Q: What is the target, and where is its site?

A: It is large ribosomal subunit protein bL12. The site combines helical residues, neighbouring strands and a little loop surface. The direction of every change in binding, like every structure here, comes from computation and has not been checked by measurement.

Q: We begin with a nanobody and this target sequence: MSLTNEQIVDAIAEKSLMEVMELVKAIEEKFGVSAAAPVAAAAAGPAAVVEEQTEFTVVLTSPGANKVAAIKAVRGVTGLGLKEAKDLTEAGGILKEGVSKDEAEKIKKEMTEAGATVEVK

The starting binder, numbered sequentially rather than by an antibody scheme, is: QVQLVESGGGLVQAGGSLRLSCAASGSTFSLYYMGWYRQAPGKQRDFLAVITRSGDPYYADSVKGRFTISRDNAKNTAYLQMNSLKVEDTAVYYCAAQESERGAYYYWGQGTQVTVSS

Each variant changes the binder of the parent, the best design so far. What happens with Tyr33 to Lys in CDR1 and Tyr58 to Ser in CDR2?

A: The variant is predicted to bind much more weakly, and cannot be placed reliably. In the parent, Tyr33 rests on the target's Ile94 and hydrogen-bonds to its Glu97, while Tyr58 covers the target's Thr57, Val59, Glu119 and Lys121. Removing both rings probably sacrifices too much packing.

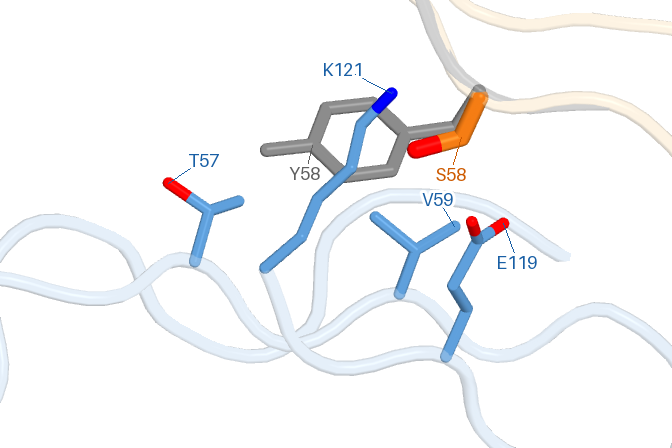
Tyr58 to Ser, overlaid on the parent's pose near target Thr57, Val59, Glu119 and Lys121, with the old side chain gray, the new orange and target residues blue. Dashes in these pictures mark polar contacts in a single prediction; the text follows the consensus of the predictions, so the two can differ.

Q: What about Tyr58 to Asn, with Tyr106 to Phe in CDR3?

A: This is predicted to be strongly deleterious. The binder shifts, and the smaller Asn58 keeps only the target's Val59 and Lys121. Phe106 still meets the target's Leu88, but loses its Ala91 and, lacking a hydroxyl, the hydrogen bond to its Gly92 backbone.

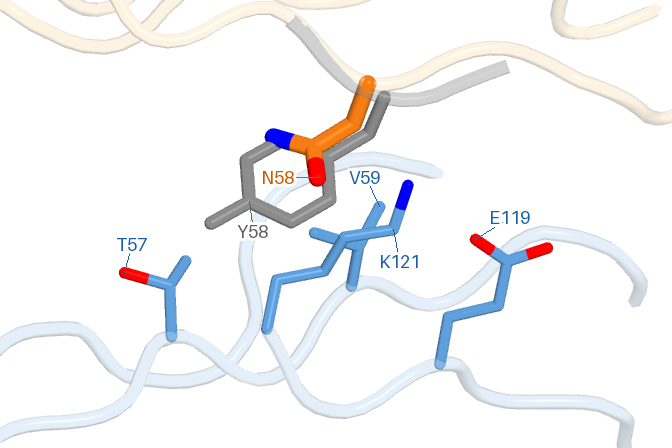
Tyr58 to Asn beside target Thr57, Val59, Glu119 and Lys121.

Q: And Tyr33 to Phe, with Thr52 to Ile in CDR2?

A: Binding is predicted to be weaker. Phe33 preserves the packing but cannot hydrogen-bond to the target's Glu97. Ile52 leans on the target's Ile94, which threonine only grazed, while binder Val50 loses that contact. The exchange apparently does not repay the missing bond.

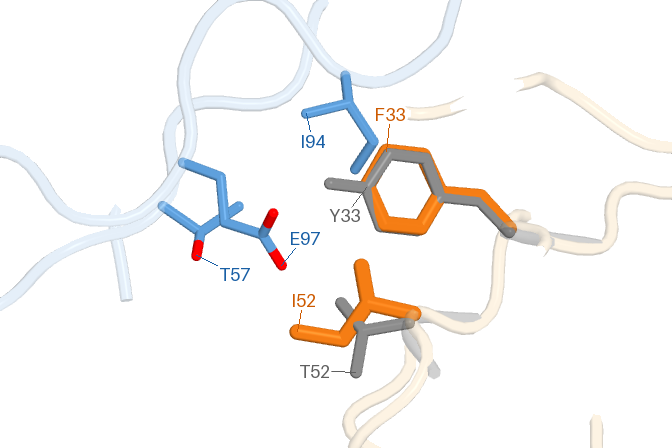
Tyr33 to Phe and Thr52 to Ile near target Ile94 and Glu97, with the parent overlaid on the new pose.

Q: How do Thr52 to Glu and Tyr58 to Gln fare?

A: They are predicted to be very harmful, and no dependable arrangement emerges. Plausibly, Glu52 brings negative charge near the target's Glu97, while glutamine cannot replace the broad ring at 58.

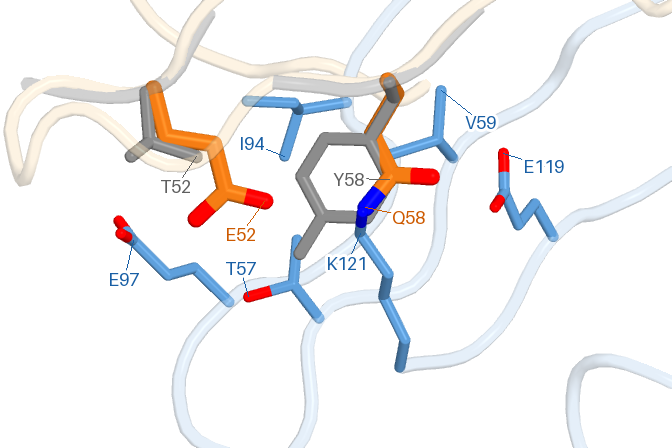
Tyr58 to Gln and Thr52 to Glu, overlaid on the parent's pose near target Val59, Ile94, Glu97 and Lys121.

Q: Suppose Tyr58 and its CDR2 neighbour Tyr59 both change to Phe?

A: The variant is predicted to bind more tightly and becomes the parent. Phe58 keeps the same target partners, so the hydroxyl looks dispensable. Position 59, formerly just brushing the target's Thr61 and Glu119, now makes a backbone hydrogen bond to that glutamate. Neither change can be credited alone.

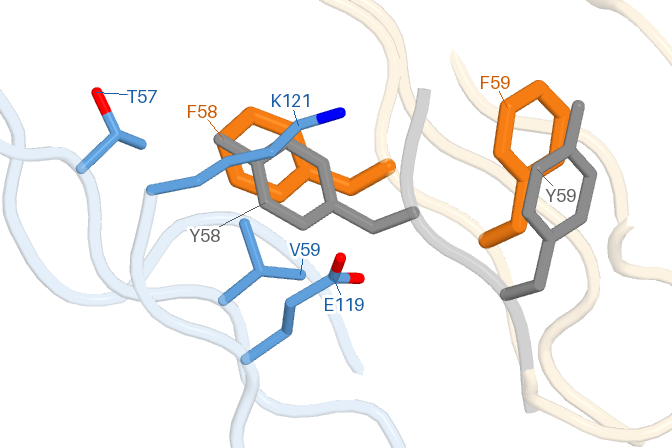
Tyr58 to Phe and Tyr59 to Phe by target Thr57, Val59, Glu119 and Lys121.

Q: What of Arg53 to Asn and Pro57 to Ser in CDR2, plus Tyr106 to Trp?

A: Together they are predicted to be highly deleterious. Asn53 forfeits a salt bridge to the target's Glu97, though Ser57 keeps the backbone bond to its Lys121. Trp106 retains the target's Leu88 but loses Asp87, Ala91 and the Gly92 bond. Binder Phe58 and Phe59 also release the target's Glu119, and new contacts elsewhere evidently fail to compensate.

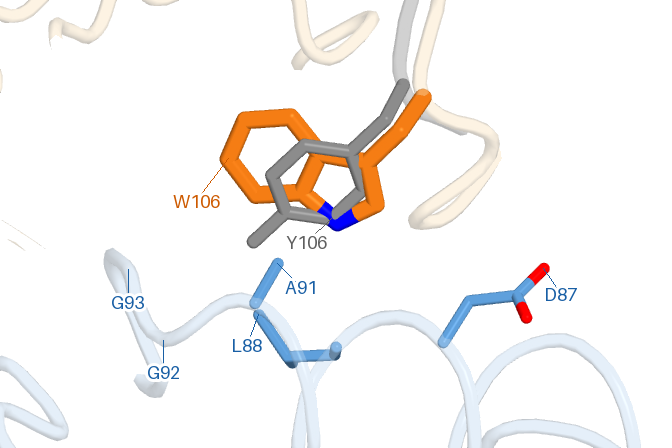
Tyr106 to Trp near target Asp87, Leu88, Ala91 and Gly92.

Q: And Arg53 to Trp with Tyr106 to Gly?

A: Much weaker binding is predicted, with the placement left uncertain. Tryptophan cannot form the salt bridge, and glycine offers no side chain to the target's Leu88 and Ala91, so both losses may contribute.

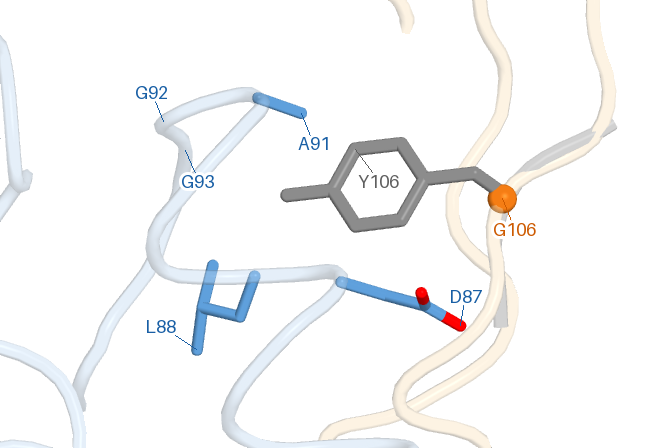
Tyr106 to Gly, overlaid on the parent's pose near target Leu88, Ala91 and Gly92.

Q: What do Ala104 to Ser and Tyr105 to Lys do in CDR3?

A: They are predicted to be beneficial and are carried forward. Position 104 moves from the target's Leu88 to its Leu80. Tyr105 only skimmed the target's Glu84, and Lys105 finds no lasting partner. These contacts do not explain the gain.

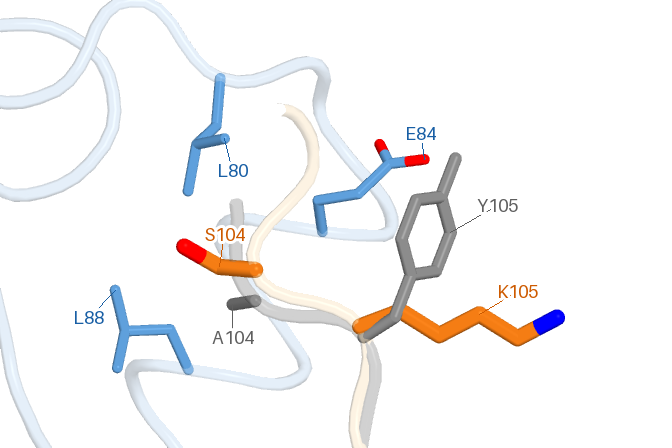
Ala104 to Ser and Tyr105 to Lys near target Leu80, Glu84 and Leu88.

Q: How about Tyr33 to Gly, with Ser100 to Tyr and Gly103 to Ser in CDR3?

A: This variant is predicted to bind more tightly, making it the new parent. Gly33 hardly reaches the target's Ile94, but Tyr100, where serine had no stable contact, now lies against the target's Ile94 and Glu97 and hydrogen-bonds to the latter. The tyrosine's job seems to pass between loops, with glycine perhaps making room. Position 103 stays marginal.

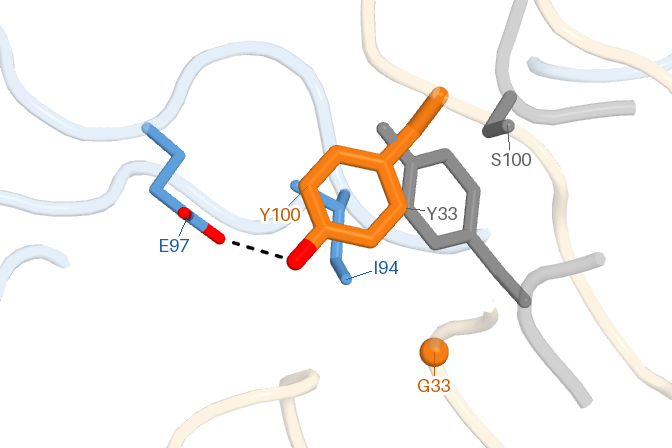
Tyr33 to Gly and Ser100 to Tyr beside target Ile94 and Glu97.

Q: What follows from Gly33 to Ile and Tyr106 to Trp?

A: The pair is predicted to be very harmful, leaving no trustworthy model of the complex. Isoleucine may crowd binder Tyr100, and tryptophan lacks the hydroxyl that probably bonds to the target's Gly92.

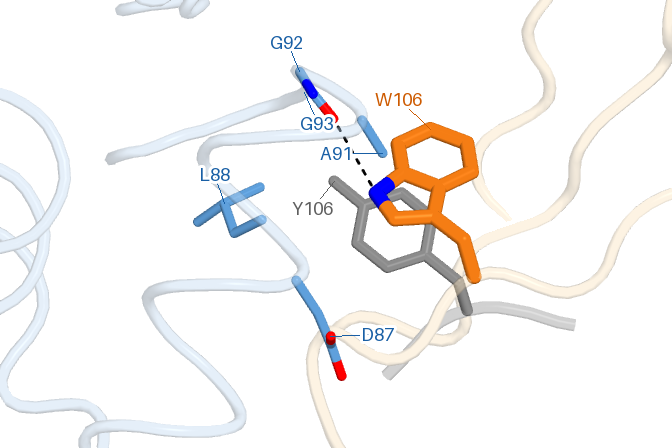
Tyr106 to Trp near target Leu88, Ala91 and Gly92.

Q: And Gly33 to Asp with Tyr106 to Phe?

A: The variant is predicted to bind far more weakly. Asp33 reaches the target's Ile94 but puts like charge beside its Glu97, and binder Tyr100 loses its Ile94 contact and Glu97 bond. Phe106 again keeps only the target's Leu88. Added framework contacts apparently cannot offset this.

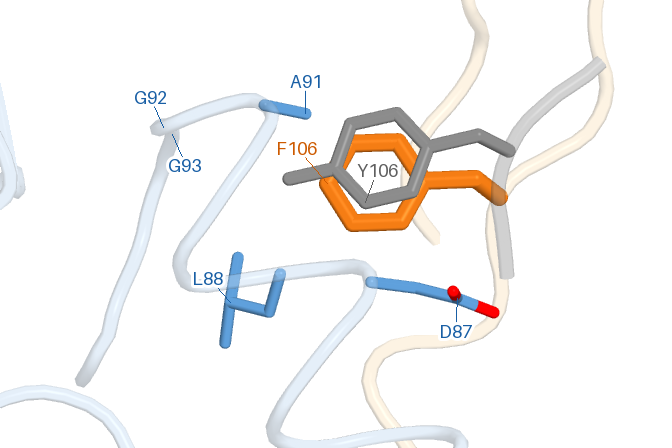
Tyr106 to Phe near target Leu88, Ala91 and Gly92.

Q: What about Thr28 to Ile in CDR1, with Phe58 to Met?

A: These are predicted to be strongly deleterious. Nonpolar Ile28 loses threonine's hydrogen bond to the target's Glu22. Met58 keeps the ring's partners and adds the target's Val120, yet binder Phe59 loses its backbone bond. A flexible chain may support this patch less well than a flat ring.

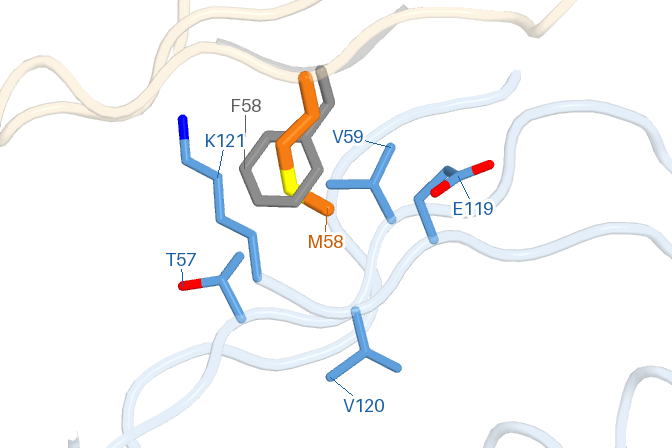
Phe58 to Met among target Thr57, Val59, Glu119, Val120 and Lys121.

Q: And Thr28 to Asn with Tyr106 to Val?

A: Binding is predicted to be much weaker. Although polar, Asn28 also misses the target's Glu22, and Val106 seems too short to reach tyrosine's partners. The binder's Phe59 bond disappears too, as does its Gln98 contact with the target's Gly93.

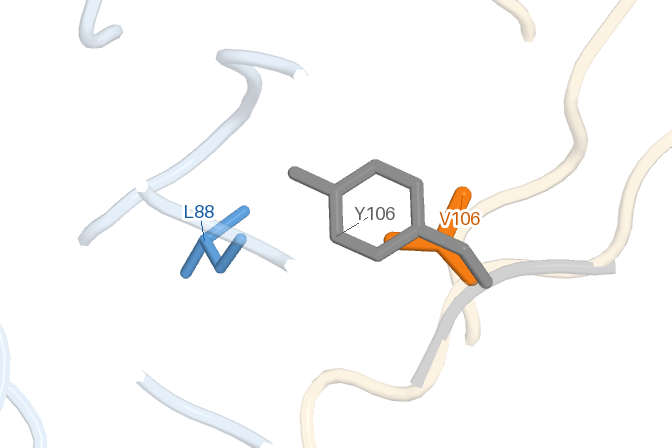
Tyr106 to Val near target Leu88, with the parent overlaid on the new pose.

Q: How do Pro57 to Arg and Tyr106 to Thr compare with the parent?

A: They are predicted to be very harmful. Arg57 preserves the bond to the target's Lys121, which needs only backbone atoms. Thr106 has a hydroxyl but makes no persistent contact, suggesting that reach matters. The same Phe59 and Gln98 interactions of the binder vanish.

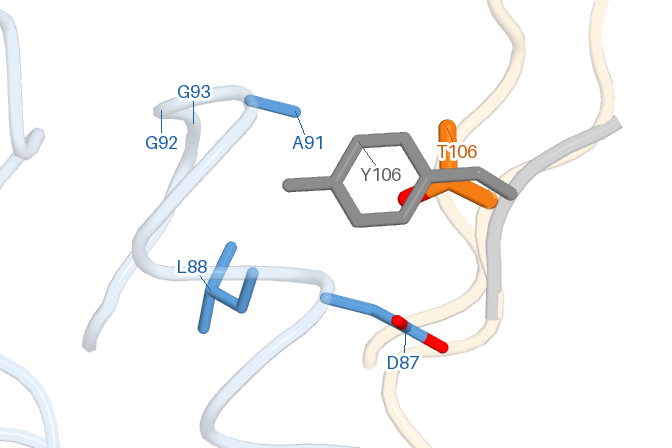
Tyr106 to Thr near target Leu88, Ala91 and Gly92.

Q: What if Phe59 returns to Tyr, Ser103 to Gly and Ser104 to Ala?

A: That is predicted to be neutral, so the parent stays. Tyr59 gives up the backbone bond, Gly103 remains peripheral, and Ala104 touches the target's Leu88 as well as its Leu80. Unless the effects cancel, these positions matter little to the earlier gains.

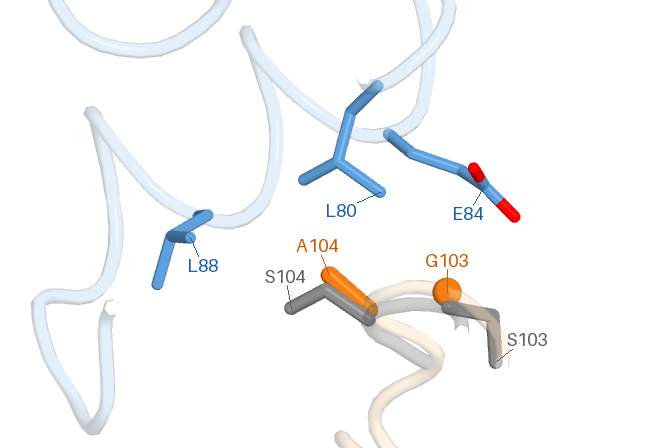
Ser104 to Ala and Ser103 to Gly near target Leu80, Glu84 and Leu88.

Q: And Val50 to Leu in CDR2, with Gln98 to Tyr in CDR3?

A: The variant is predicted to bind much more weakly, without a credible docked position. Val50 fits against the target's Val59 and Ile94, while Gln98 contacts its Gly93 and hydrogen-bonds to its Ile94 backbone. Larger side chains may overfill this space.

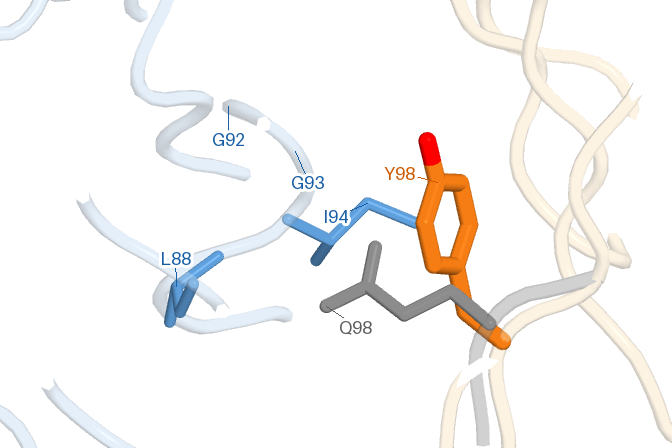
Gln98 to Tyr, overlaid on the parent's pose near target Leu88, Gly92, Gly93 and Ile94.

Q: Which design is best overall?

A: The one carrying Gly33, Phe58, Phe59, Tyr100, Ser103, Ser104 and Lys105. It is predicted to bind much more tightly than the start, with a confidently modelled interface. Its sequence is: QVQLVESGGGLVQAGGSLRLSCAASGSTFSLYGMGWYRQAPGKQRDFLAVITRSGDPFFADSVKGRFTISRDNAKNTAYLQMNSLKVEDTAVYYCAAQEYERSSKYYWGQGTQVTVSS

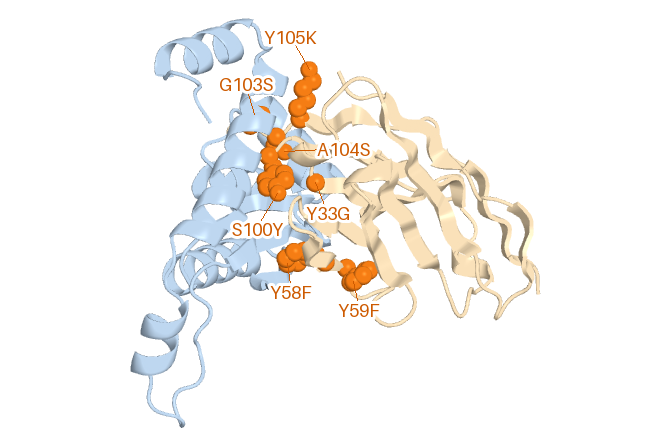
The final complex, target pale blue and binder pale orange, with side chains that differ from the start as orange spheres.

Q: What does this target want from a binder?

A: The predictions favor an aromatic ring at binder position 58, over the target's Thr57, Val59, Glu119 and Lys121. They favor a tyrosine serving the target's Ile94 and Glu97, best supplied from 100 with glycine at 33, and Tyr106 spanning its Leu88 and Ala91 while bonding to the Gly92 backbone.

Around these, the binder keeps compact Val50 and hydrogen-bonding Thr28 and Gln98. Its Leu31 meets the target's Met18 and Met21, framework Tyr37, Phe47 and Trp108 cover the target's Ala91 and Gly92, and Lys64 pairs with the target's Glu119.

The predictions disfavor replacing Tyr106, losing the ring at 58, adding bulk at 50 and 98, and placing acids near the target's Glu97. Because changes always come in groups, each preference remains an inference.